Q: The target is a monosaccharide ABC transporter substrate-binding protein (CUT2 family) from Actinomycetes.

Target sequence: MNRPLLLALATSATLAITACSSGSTGGSGNGAAAPEVKAATIDASGPLAGKTVTYIDGLPGNALMEGIAQGLATELNAQGAKVVDVYQTNAQNQLDLAVANQRIQEAIAQDVDAIVAFPLDVNSISPGVAAAKKAGIPLFIFQDLGGLDVTGKLAFPDEERGRDTGKALAEIVGGEGEATVLSGIPTDNIENAVAGAVEGLEAGGLKIVGDPANQRNLKDDAPGAQQIAQGIFAQHPDLDALVVYNSASATGAIAAAKQAGMLDQVKIATMAGEDANIEQLRTGELALSYDFDGTNYGKEMAQLVARSLEGEQLDNEVVEAPLGKIFTQDNVADFVPWPERIQYVELPHTY

Starting minibinder: MTFLEKAKVFAEMIVLFAPEEDKEEVRKRLYKLAEKGDADGGKNKVKLGREMLKVIEFEKEEDKENLKLKFVLIFGLENPSKDLKKL

A: All structures and binding changes discussed here are computed predictions, not measurements.

Q: The first candidate makes N66L, V72L and L73Y in the binder's helix 4. What happens?

A: Binder N66 contacts target L9, V72 meets target L97 and D121, and L73 grazes target A16, L120 and T187. The candidate ranks lower. The tyrosine reaches target A13 and hydrogen-bonds to L120's backbone, but contacts with target L15, L95, L97 and A98 fade. The added bulk may unseat neighboring residues.

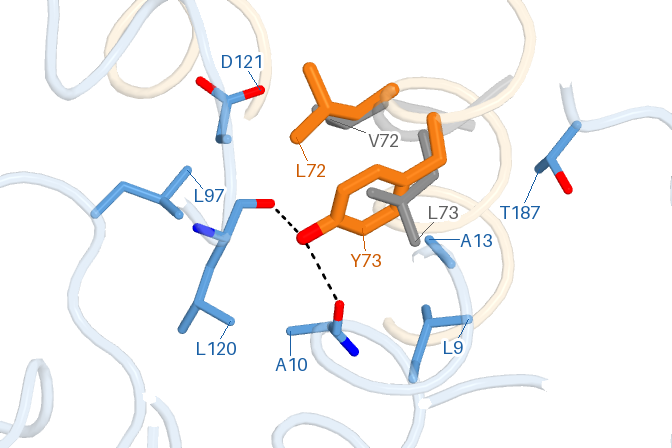
L73Y and V72L, with old side chains gray and new ones orange, near target A13, L97, L120 and D121 in blue. In every panel, a dashed line is a polar contact in that particular model; some don't hold up in repeat predictions, and the text doesn't count them.

Q: What about V9I, in helix 1?

A: The valine rests against target P186, R216 and L218. Predicted affinity is essentially unchanged, so the parent sequence, the best so far, stays. Isoleucine touches the same residues, suggesting its extra methyl group fits but adds little.

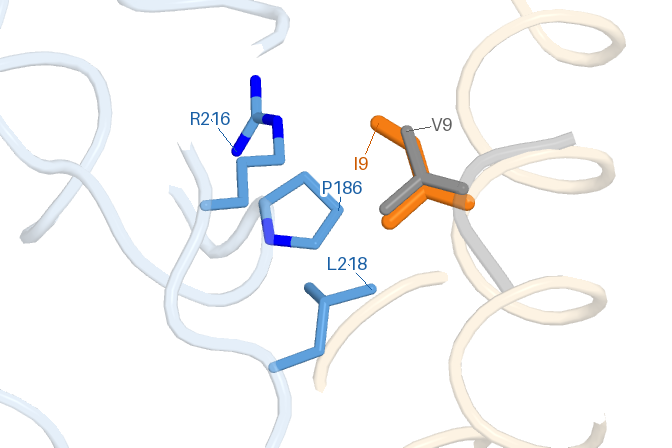
V9I beside target P186, R216 and L218.

Q: And V9M, E65V, P80T and S81E together?

A: Besides V9's contacts, binder E65 touches target L9, while in helix 5, P80 meets target D121 and N123, and S81 meets target A98. The calculation strongly disfavors this set. The threonine hydrogen-bonds to target D121 but leaves N123, the methionine loses target L218, and the new valine finds no lasting partner. Those losses may outweigh the new bond.

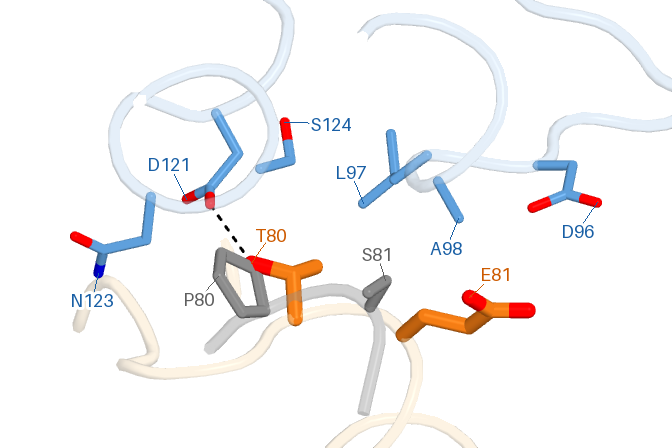
P80T and S81E near target L97, A98, D121 and N123.

Q: How does E12L fare?

A: This helix 1 glutamate only brushes target L218. The predicted effect is strongly negative, and the binder can no longer be placed reliably. So light a contact doesn't explain that.

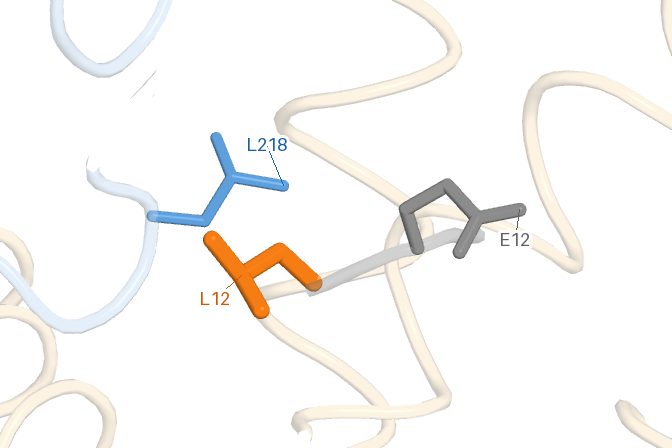
E12L, overlaid on the parent's pose, beside target L218.

Q: What if helix 4 takes E61W, K70I, L73H and I74W?

A: Binder E61 has no stable contact and L73 only faint ones; K70 lies against target L15 and I185, and I74 against target P186. This ranks far lower, with no dependable binding geometry. A tryptophan might crowd target P186, but no substitution can be singled out.

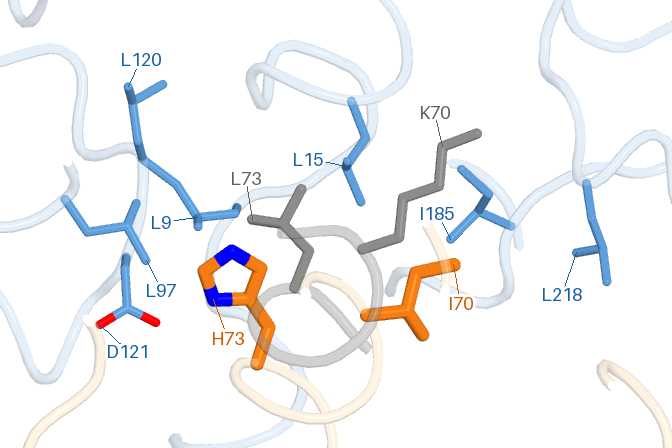
L73H and K70I near target L15, L120 and I185.

Q: What comes of V9L, L16E, V46L and E65K?

A: Binder V9 and L16 share target L218, with the leucine also reaching target K219. E65 touches target L9, while V46, in binder helix 3, has no regular partner. Predicted affinity is much lower, and the placement is uncertain. Putting a charge against nonpolar target L218 is one possible cause.

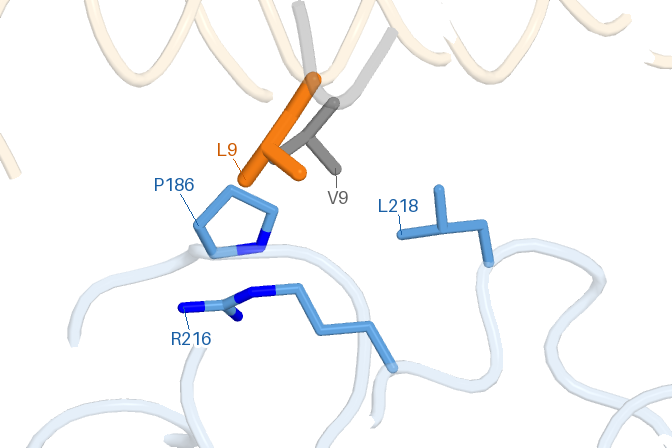
V9L beside target P186, R216 and L218.

Q: How about L77I, S81N and L84I?

A: Binder L77, in a loop, makes a backbone hydrogen bond to target N123; S81 touches target A98, and L84 target L97. The calculation favors this candidate, which becomes the parent sequence. All those contacts persist, so they don't explain the gain, though the new shapes may fit more closely.

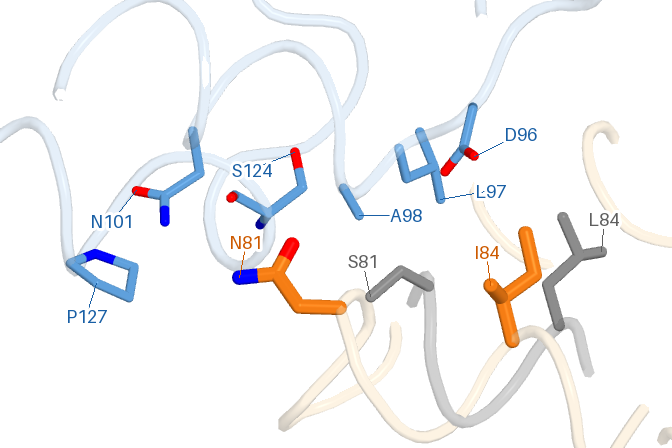
S81N and L84I near target L97, A98 and N101.

Q: What does L69Q do on that background?

A: This helix 4 leucine now leans on target L97. The modelled interaction gets much weaker. The binder shifts, and glutamine only skims target L95 and L97, probably because its polar amide suits those leucines poorly.

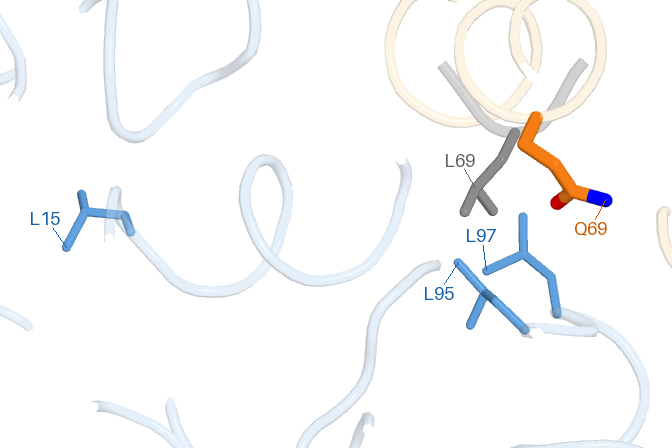
L69Q near target L15, L95 and L97.

Q: And V9L, V72R, L73E and N81D?

A: Binder V9 has its usual partners, V72 contacts target L97, L73 grazes target L120 and T187, and N81 meets target A98. The candidate ranks far lower and has no trustworthy pose. New charges beside largely nonpolar side chains may be costly to bury.

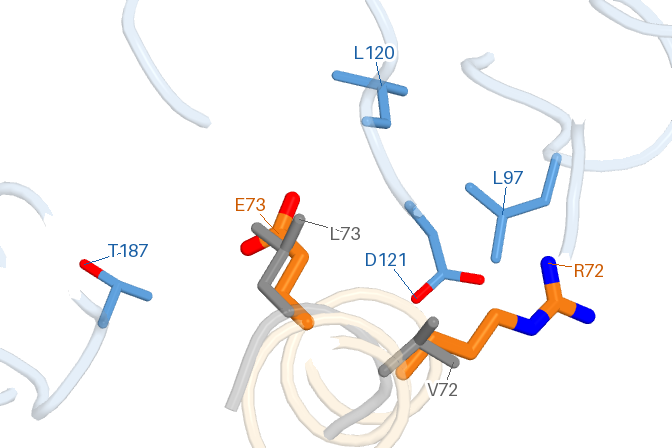
L73E and V72R, overlaid on the parent's pose, near target L97, L120, D121 and T187.

Q: What about K70A alone?

A: The lysine lies against target I185. Predicted affinity is lower. Alanine just brushes target L7, and the binder moves: its I74 trades target P186 for I185, and its V9 loses target R216. Lysine's long hydrocarbon stem may help position helix 4.

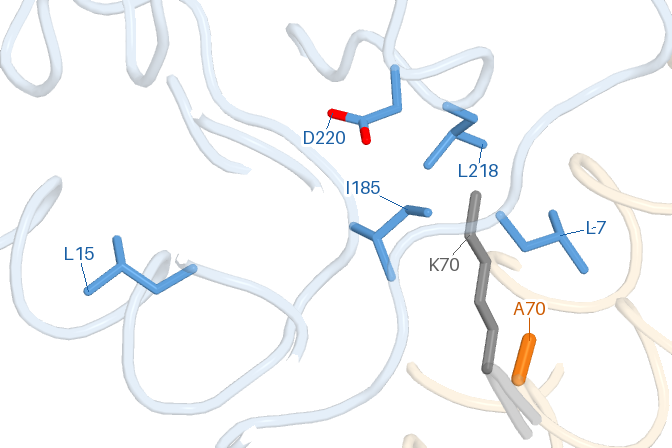
K70A with target L7, L15 and I185.

Q: How do L4A, V9I, E65R and N81E work out?

A: Binder L4, in helix 1, and E65 lack stable contacts in this parent; V9 meets target P186, R216 and L218, and N81 target A98. The predicted effect is positive, and all four are carried forward. Arginine lies along target Q94 and hydrogen-bonds to L95's backbone, while glutamate keeps target A98 and adds a hydrogen bond to N101. Binder positions 4 and 9 gain no contacts. The new bonds plausibly help, though neither is tested alone, and E81 also appeared in a disfavored set.

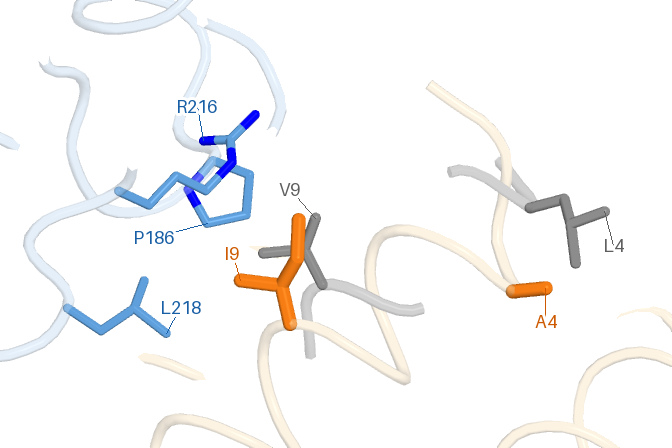
V9I and L4A, with target P186, R216 and L218.

Q: What follows from K45R, R65K, K70E and E81D?

A: Binder R65 and E81 make those hydrogen bonds, while K45, in helix 3, and K70 have no persistent partners here. This set is heavily disfavored by the calculation, leaving the binding mode unresolved. Shorter side chains at 65 and 81 might miss their partners, and the charge reversal at 70 could contribute.

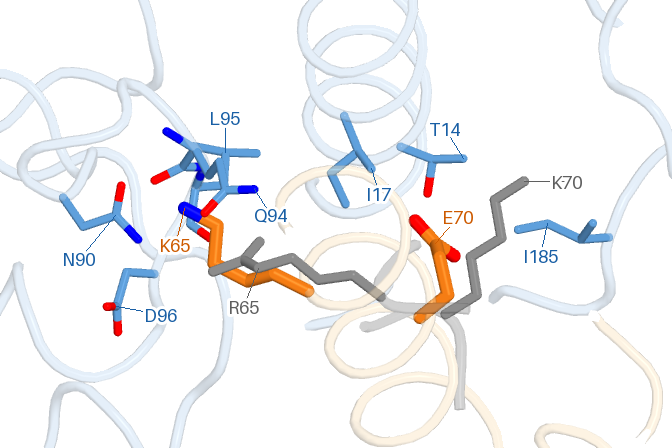
K70E and R65K, overlaid on the parent's pose, near target Q94, L95 and I185.

Q: And E62D, R65I and L73A?

A: In binder helix 4, E62 grazes target S21, R65 holds target Q94 and L95, and L73 skims target T14, L120 and T187. The modelled interaction gets weaker. The binder repositions, with alanine meeting target I17 and the other two only brushing target Q94. Isoleucine's side chain cannot replace arginine's hydrogen bond, which may matter.

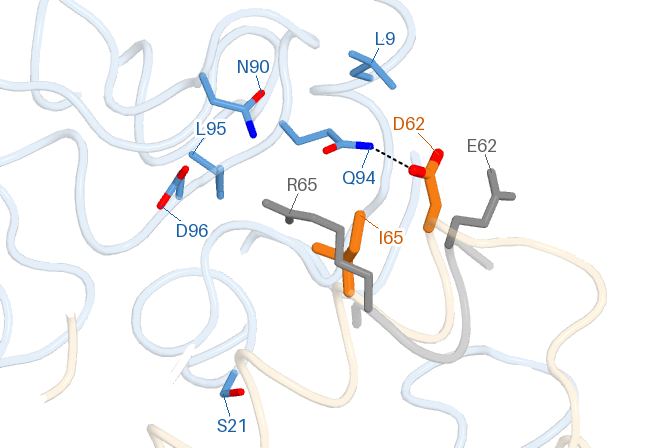
R65I and E62D near target S21, Q94 and L95.

Q: What does K68M do?

A: This helix 4 lysine has no sustained target contact. The candidate ranks higher and becomes the parent sequence. Methionine has no such contact either, but the binder settles differently: I77 gains target S124, P80 target P127, and I84 target A98, while E81 loses target A98 and N101. The benefit appears indirect, perhaps through altered packing within the binder.

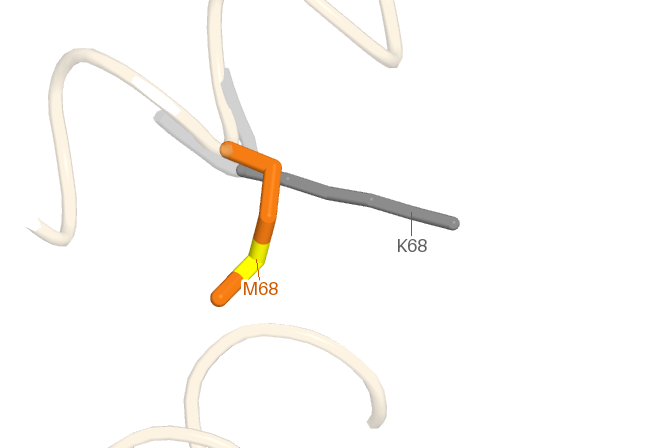
K68M, with no target residue near enough to draw.

Q: What about I9Q, R65H, L69A and I84W?

A: Binder I9 meets target P186, R216 and L218, and R65 holds target Q94 and L95. Binder L69 grazes target S21, L95 and L97, and I84 contacts target A98 and S124. Predicted affinity is far lower. In a shifted pose, glutamine loses target L218, histidine lacks the backbone bond, alanine touches only lightly, and tryptophan moves onto target L95 and L97. Lost nonpolar contact and hydrogen bonding may both contribute.

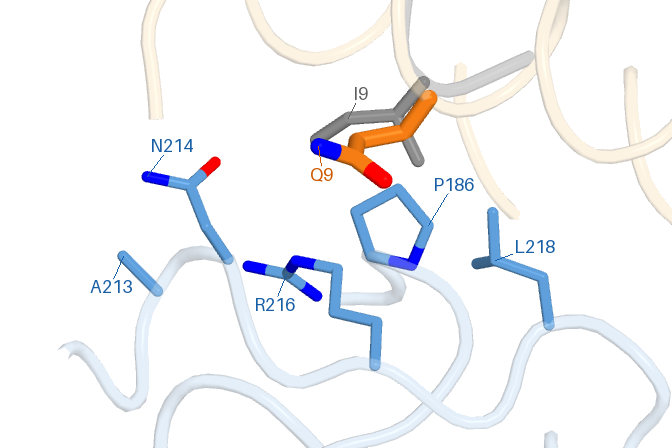
I9Q beside target P186, R216 and L218.

Q: Which design is best overall?

A: The K68M candidate, which ranks far higher than the start and has a confidently predicted interface. It carries L4A, V9I, E65R, K68M, L77I, S81E and L84I.

Final sequence: MTFAEKAKIFAEMIVLFAPEEDKEEVRKRLYKLAEKGDADGGKNKVKLGREMLKVIEFEKEEDKRNLMLKFVLIFGIENPEKDIKKL

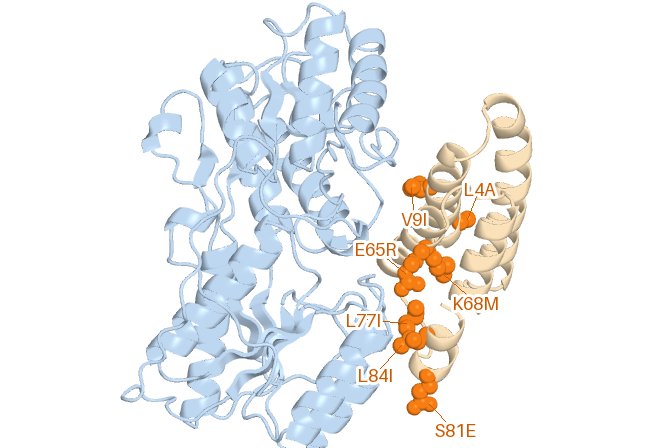
The final complex, with target pale blue, binder pale orange, and side chains differing from the start as orange spheres.

Q: So what does this target want from a binder?

A: The predictions favor nonpolar coverage of two patches. Around target I185, P186 and L218, the binder uses valine or isoleucine at 9, plus M1, M13, L16, I74 and the long K70. Around target L97, A98 and D121 to P127, it uses V72, I77, P80, I84 and L87, with a backbone hydrogen bond from 77 to target N123. They also favor binder M68 and designs with R65, which can reach target L95's backbone.

Single substitutions argue for keeping binder E12, L69 and K70. Less decisively, the combinations warn against new charges at binder positions 16, 72 and 73, and large aromatics at 73, 74 and 84.